The target is the catalytic subunit of bacterial molybdopterin synthase, an enzyme of molybdenum cofactor biosynthesis. Its site combines a stretch of β-strand with a neighbouring helical face.

Target sequence: MNITTMMEQIKQHPDYHKAGMILCHNGVVRGTSREGDEVTGLELTVDHERLDQILSEQKKRPGIIEILVHINEGKSLAVGDDVMFLVVAGDIRENVLGSLTDTLNLIKAEVTSKKQYYKQAKK

Starting minibinder, 89 residues: MRKFKILEAEGEYDKKFDVVDIFLKAEDVETGEIEYLYLIYLPEFAEDFGASIVIADDPEDEKYTNWGENIELDEEEIEELVEEALKNN

Folding the sequences together gives this model.
């Protein structure tokens, strides 16, 4: 899954002609934790029931046409690998940004749990 | 995928959403074609999910068009431009 494929899905939406803005957010694995430890990988677990609820609610906001998300869960991600893609299509910048930022906050707070791996892990 | 060299950049901090609007004049490295690109950088989410570069169309200024094409920019260069824009605001 990549941004190009998700954009193609948005363009097939019956209401695509109402879109004035499409925003794509791409999250990737960082090489250093906030504590300064050297990170070598990341694995995510996703609460899909909560994610579906969040997306359903956010799609109801004024001016929102479609929200697509892909989270690379259940596998070890290396530094520089994509963690997620979030695409929001809507009528105007204010509505699209409001929904995108709210959705990201909710995903961070309620949907994802992460496990980080560090360089030279014990054998 | 279209790769671009950044020729000119302007960043505008939007306090309402805590984002940086980025306006680029960029050159397609294969064709030499000049494009005007509009990006939105989200500082709040960069630390938790990596680099947050958002590709957007700007319907109010038609020259800044992103048709959802897969494009490549030097992400490190973008982050440096964002840091400079934030420091000056």
């Amino acid at each position: 899954m990549n941004i190009t494929t998700m954009m193609e899905q948005i363009k097939q939406h019956p209401d695509y002609h109402k879109a004035g803005m499409i925003l794509c957010h791409n999250g990737v694995v960082r090489g250093t934790s906030r504590e300064g430890d050297e990170v070598t990988g990341l694995e995510l677990t996703v609460d899909h029931e909560r994610l579906d609820q969040i997306l359903s609610e956010q799609k109801k906001r004024p001016g929102i046409i479609e929200i697509l998300v892909h989270i690379n869960e259940g596998k070890s991600l290396a530094v520089g690998d994509d963690v997620m893609f979030l695409v929001v299509a809507g009528d105007i910048r204010e509505n699209v940004l409001g929904s995108l930022t709210d959705t990201l906050n909710l995903i961070k707070a309620e949907v994802t749990s992460k496990k980080q791996y560090y360089k030279q892990a014990k054998k | 995928m279209r790769k671009f060299k950044i020729l000119e950049a302007e960043g505008e901090y939007d306090k309402k959403f805590d984002v940086v609007d980025i306006f680029l004049k960029a050159e397609d490295v294969e064709t030499g074609e000049i494009e005007y690109l509009y990006l939105i950088y989200l500082p709040e989410f960069a630390e938790d999910f990596g680099a947050s570069i958002v590709i957007a169309d700007d319907p109010e200024d038609e020259k800044y068009t992103n048709w959802g094409e897969n494009i490549e920019l030097d992400e490190e260069e973008i982050e440096e431009l964002v840091e400079e824009a934030l420091k000056n605001n």

At the outset, binder Phe17, Val19, Ile40 and Val54 cover a hydrophobic patch around target Leu23 and Leu97, while binder Asp14 and Asp21 form salt bridges with target Arg93. All structures and outcomes here are computed, not measured. Each candidate edits the template, the best binder so far.

## Candidate 1

Gly50→Met and Gly68→Met replace loop glycines, the first grazing target Val28 and Arg30, the second Met7. This binder should bind about as avidly as the template, which stays. Met50 makes a backbone hydrogen bond with target Val28, and Met68 meets Met7 and Lys11. Binder Phe49 loses its own bond to Val28, so gains and losses may cancel.

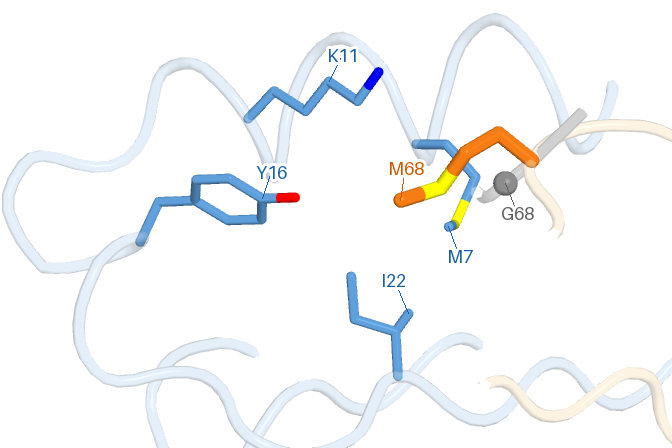
Gly68→Met (old residue gray, new orange) with target Met7, Lys11, Tyr16 and Ile22 (blue). The close-ups each come from a single predicted structure, whose polar contacts are dashed; only those that persist from model to model count as bonds in the text.

## Candidate 2

Phe45→Gln removes a loop ring lying on target Thr101, Leu104 and Asn105, and Gly68→Phe adds one near Met7. Predicted binding is flat, and neither is kept. Gln45 retains Leu104 and hydrogen-bonds to target Asn105 and Lys108, perhaps offsetting lost packing. Phe68 only brushes target Ile3.

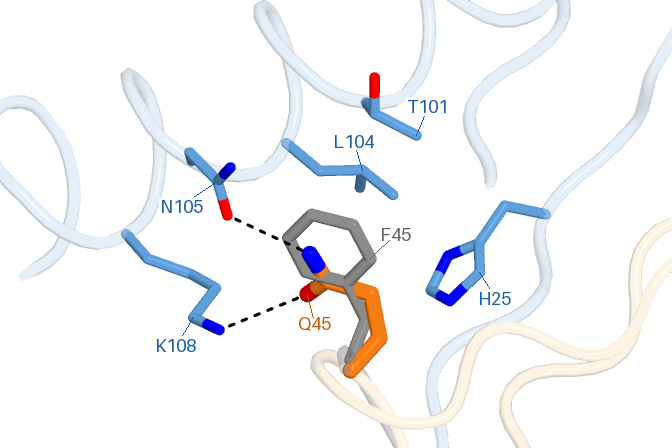
Phe45→Gln with target Thr101, Leu104, Asn105 and Lys108.

## Candidate 3

Val19→Trp enlarges a strand residue against target Leu97, and Ser52→Leu removes a loop hydrogen bond to His25. With these introduced, predicted binding is greatly weakened, and both are dropped. The complex cannot be modelled reliably, so crowding by the larger side chains is only a guess.

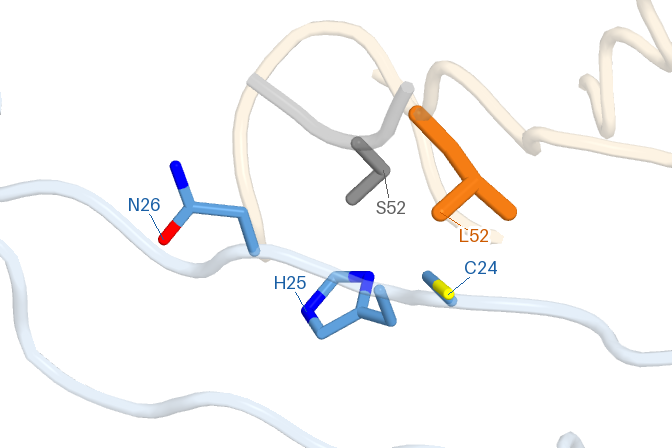
Ser52→Leu with target Cys24, His25 and Asn26.

## Candidate 4

Pro59→Phe changes a loop residue resting on target Gly20, and Asn70→Gln lengthens one with no lasting partner. Set against the template, the variant is superior in predicted binding and replaces it. Phe59 nestles among target Tyr16, Ala19, Gly20 and Ile22, bonding backbone to backbone with Gly20. Gln70 meets target Ile3 and Phe85 and hydrogen-bonds to Asn26 and Asp82. Aromatic burial and longer polar reach may both contribute.

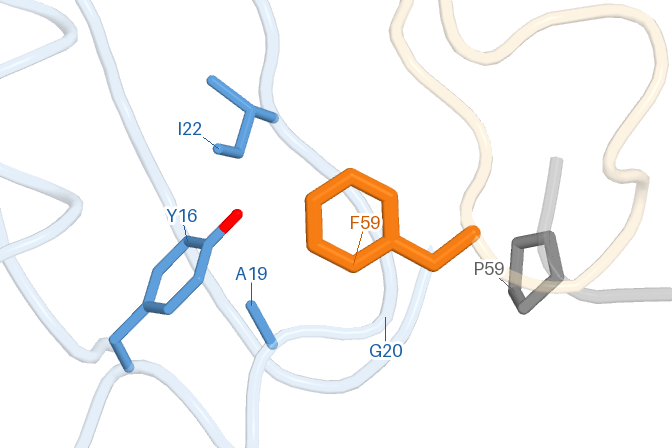
Pro59→Phe with target Tyr16, Ala19, Gly20 and Ile22.

## Candidate 5

Ile40→Met alters a strand residue now skimming target Leu23, Arg93 and Leu97, and Glu60→Arg a loop residue skimming Gly20. The variant is modelled as neither stronger nor weaker, so the template stays. Met40 settles on Leu23 and Leu97, and Arg60 bonds to the target's Asp91 backbone. Binder Val54 leaves target Leu100, possibly cancelling the benefit.

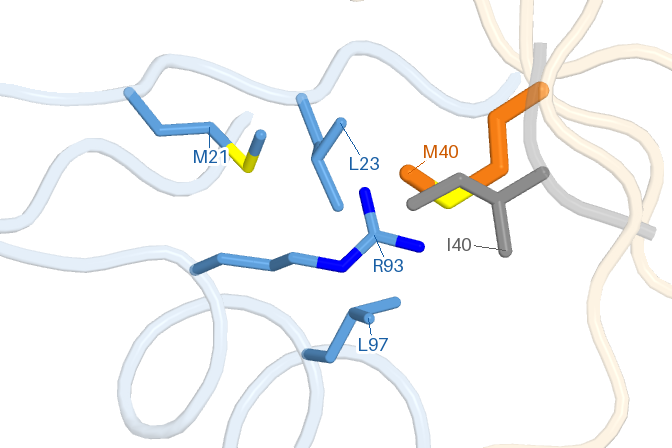
Ile40→Met with target Met21, Leu23, Arg93 and Leu97.

## Candidate 6

Asp21→Met removes a strand carboxylate paired with target Arg93, and Ala51→Asn enlarges a loop residue grazing His25. This binder should bind less avidly and is set aside. Both new side chains make only glancing contact, and the lost salt bridge is the likeliest cost.

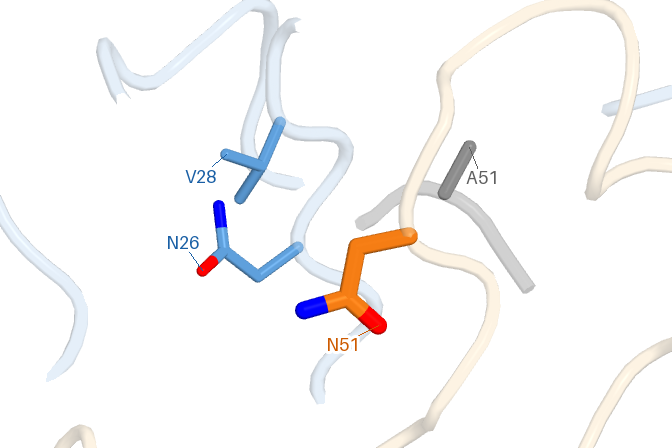
Ala51→Asn with target Asn26 and Val28, the old binder overlaid on the new pose.

## Candidate 7

Gly50→Asp changes a loop residue loosely alongside target His25 to Val28, and Asp57→Tyr a strand residue backbone-bonded to Ile22. Predicted binding is up, and this becomes the template. Asp50 gains a salt bridge with target Arg30 and a backbone hydrogen bond to His25. Tyr57 keeps the strand bond and covers target Met7, Ile22 and Cys24, a nonpolar patch that plausibly prefers a ring to a charge. Either edit could be responsible.

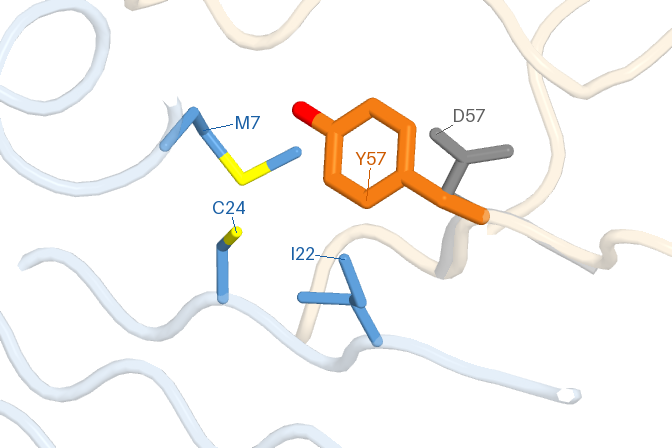
Asp57→Tyr with target Met7, Ile22 and Cys24.

## Candidate 8

Ser52→Tyr and Asp61→Gly alter loop residues that currently lack stable target partners. Introducing them weakens predicted binding, so neither is kept. Tyr52 merely brushes target His25, and Gly61 stays unengaged. Binder Ile40 shifts from target Leu97 to Leu23, but the contacts give no clear cause.

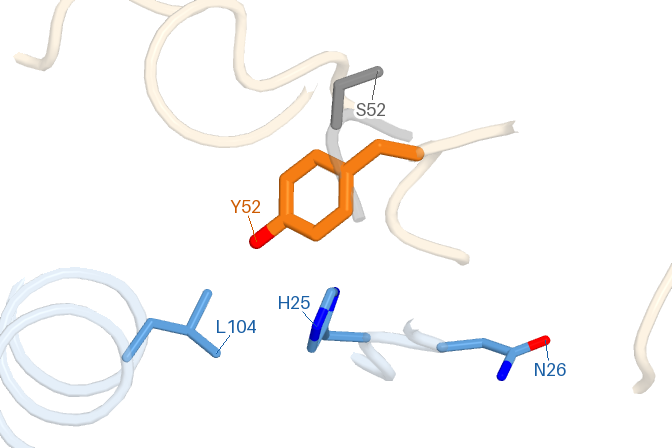
Ser52→Tyr with target His25, Asn26 and Leu104, the old binder overlaid on the new pose.

## Candidate 9

Phe59→Tyr adds a hydroxyl to the ring by target Tyr16 and Ala19 to Ile22, and Trp67→Met replaces a loop ring against Met7. Compared with the template, predicted binding is inferior, and both are dropped. Tyr59 hydrogen-bonds to Tyr16 but leaves target Met21, while Met67 finds no steady partner. Lost packing may outweigh the new bond.

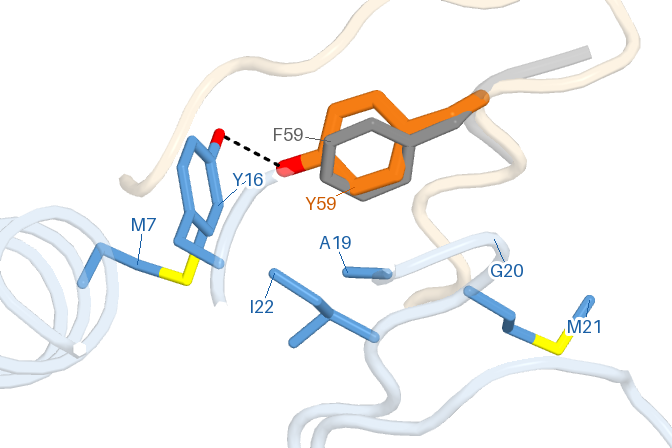
Phe59→Tyr with target Tyr16, Ala19, Gly20, Met21 and Ile22.

## Candidate 10

Ile34→Val, in a strand, and Asn66→Phe, in a loop, change residues without persistent target contact. The variant is predicted to be the stronger binder and becomes the template. Neither new residue engages the target, so the contacts leave this gain unexplained.

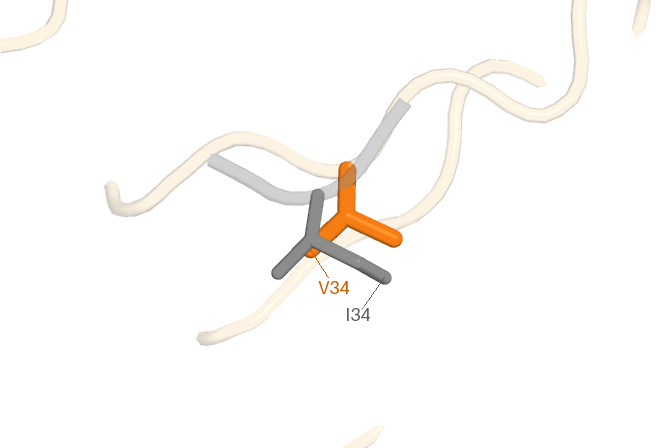
Ile34→Val, with no target residue close enough to draw.

## Candidate 11

Trp67→Ile removes a ring now spanning target Met7, Ile22, Leu23 and Cys24, and Ile71→Val trims an unengaged loop residue. This binder should bind less avidly, so the template stays. Neither replacement holds a target contact, and isoleucine is probably too small to fill the indole's place.

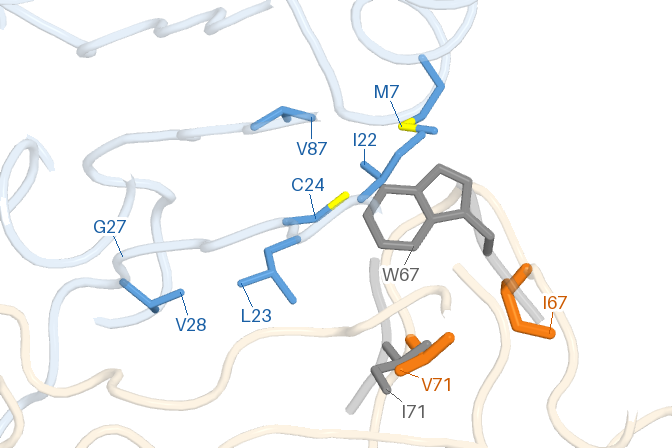
Trp67→Ile and Ile71→Val with target Met7, Ile22, Leu23 and Cys24.

## Candidate 12

Tyr38→Asp replaces a strand residue hydrogen-bonded to target Arg93, and Trp67→Met again removes the indole from the Met7 patch. Predicted binding is sharply down, and both are dropped. Asp38 seems too short to reach Arg93 despite its suitable charge, and Met67 only grazes target Lys11. Losing two anchors together may explain the size of the drop.

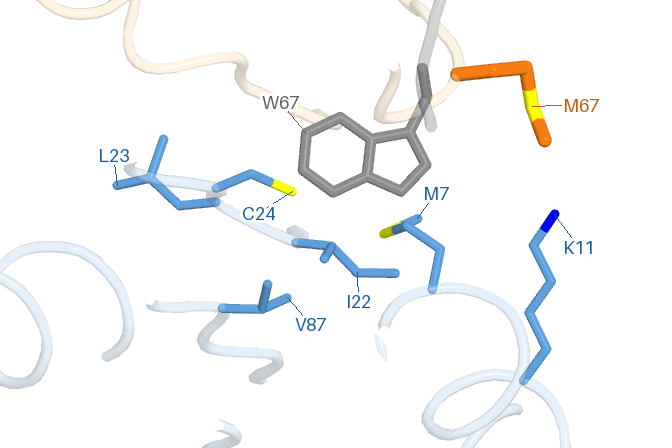
Trp67→Met with target Met7, Lys11, Ile22, Leu23 and Cys24.

## Candidate 13

Glu44→Ile and Gly68→Tyr change loop residues that hydrogen-bond to target Asn105 and, through the backbone, Thr4, respectively. Introducing them weakens predicted binding, and the template stays. Tyr68 lies against target Ile3, Met7 and Cys24, but both hydrogen bonds vanish, and the added packing apparently fails to compensate.

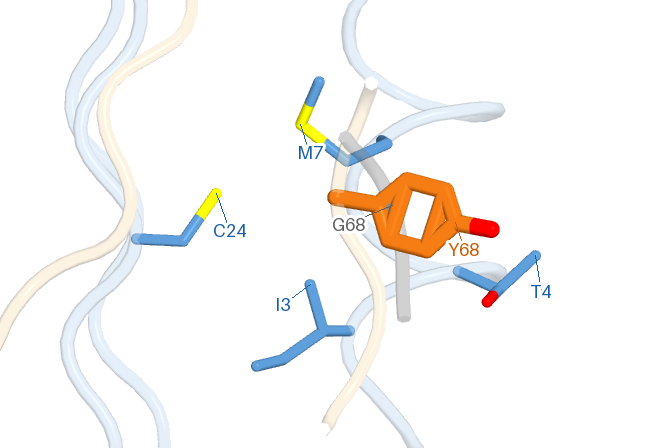
Gly68→Tyr with target Ile3, Thr4, Met7 and Cys24.

## Candidate 14

Leu42→Met alters a loop residue skimming target Leu97, Leu100 and Thr101, and Ala56→Pro a strand residue skimming Ile22 and Leu23. Against the template, predicted binding is far inferior, and neither is kept. Met42 reaches target Leu100 as binder Val54 loses it, and Pro56 meets target Met21 and Leu23. Proline, rigid and lacking an amide hydrogen, may strain the strand that pairs with the target.

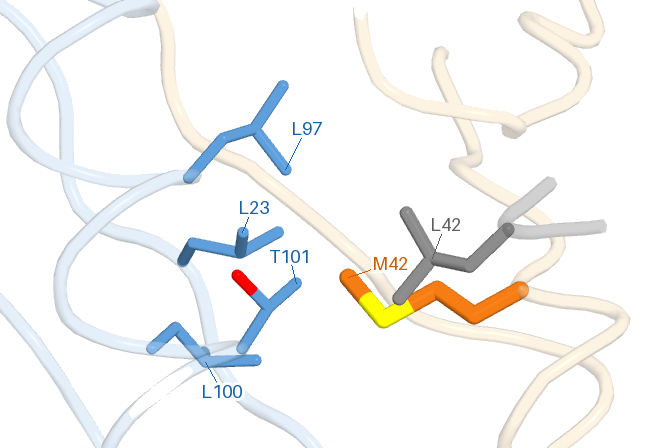
Leu42→Met with target Leu23, Leu97, Leu100 and Thr101.

## Candidate 15

Ile40→Phe enlarges a contact with target Leu97, and Gln70→Glu charges a residue that touches Phe85 and hydrogen-bonds to Asp82. The variant is modelled as much the weaker binder and is dropped. Phe40 spreads over target Leu23, Leu97 and Leu100, while Glu70 puts a negative charge beside Asp82. Repulsion is a likely cause, though the bulkier ring may contribute.

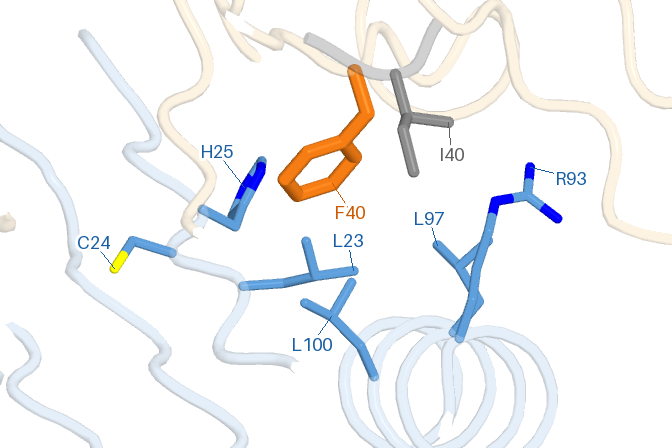
Ile40→Phe with target Leu23, Leu97 and Leu100.

## Candidate 16

Ile71→Ser and Leu73→Ile change loop residues with no regular target partner. This binder should bind less avidly, and the template stays. The replacements remain unengaged, yet binder Gly68 loses target Thr4, and binder Gln70 loses Asp82 and Phe85. The original side chains may help position this loop.

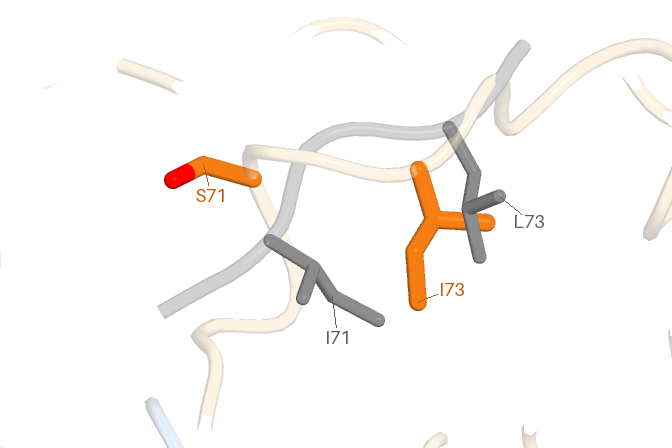
Ile71→Ser and Leu73→Ile, the old binder overlaid on the new pose, with no target residue close enough to draw.

## What the predictions favor

The best design is candidate 10, predicted to bind far better than the start, with a confidently modelled interface. It carries Ile34→Val, Gly50→Asp, Asp57→Tyr, Pro59→Phe, Asn66→Phe and Asn70→Gln.

Final sequence: MRKFKILEAEGEYDKKFDVVDIFLKAEDVETGEVEYLYLIYLPEFAEDFDASIVIAYDFEDEKYTFWGEQIELDEEEIEELVEEALKNN

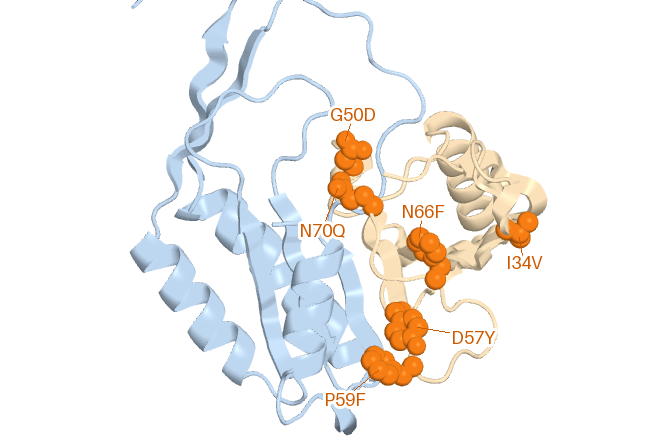
The final complex, with the target pale blue, the binder pale orange and side chains changed from the start as orange spheres.

The predictions favor backbone pairing of binder Ile55, Tyr57 and Phe59 with target Cys24, Ile22 and Gly20, backed by large aromatics: Phe59 near target Tyr16, and Trp67 over target Met7. Hydrophobic binder residues at 17, 40, 45 and 54 cover the target helix from Leu97 to Leu104. Polar groups match the rim, with binder Asp14, Asp21 and Tyr38 facing target Arg93, Glu44 facing Asn105, neutral Gln70 facing Asp82, and an acid (Glu75 in the final model) facing Arg30.

Because the edits come in pairs, individual blame is tentative. Still, the predictions disfavor shrinking binder Trp67, removing partners of target Arg93, placing an acid beside target Asp82, and putting proline in the pairing strand. They also argue against bulk at binder position 52 and against trimming binder Ile71, even though neither holds the target directly in the final model.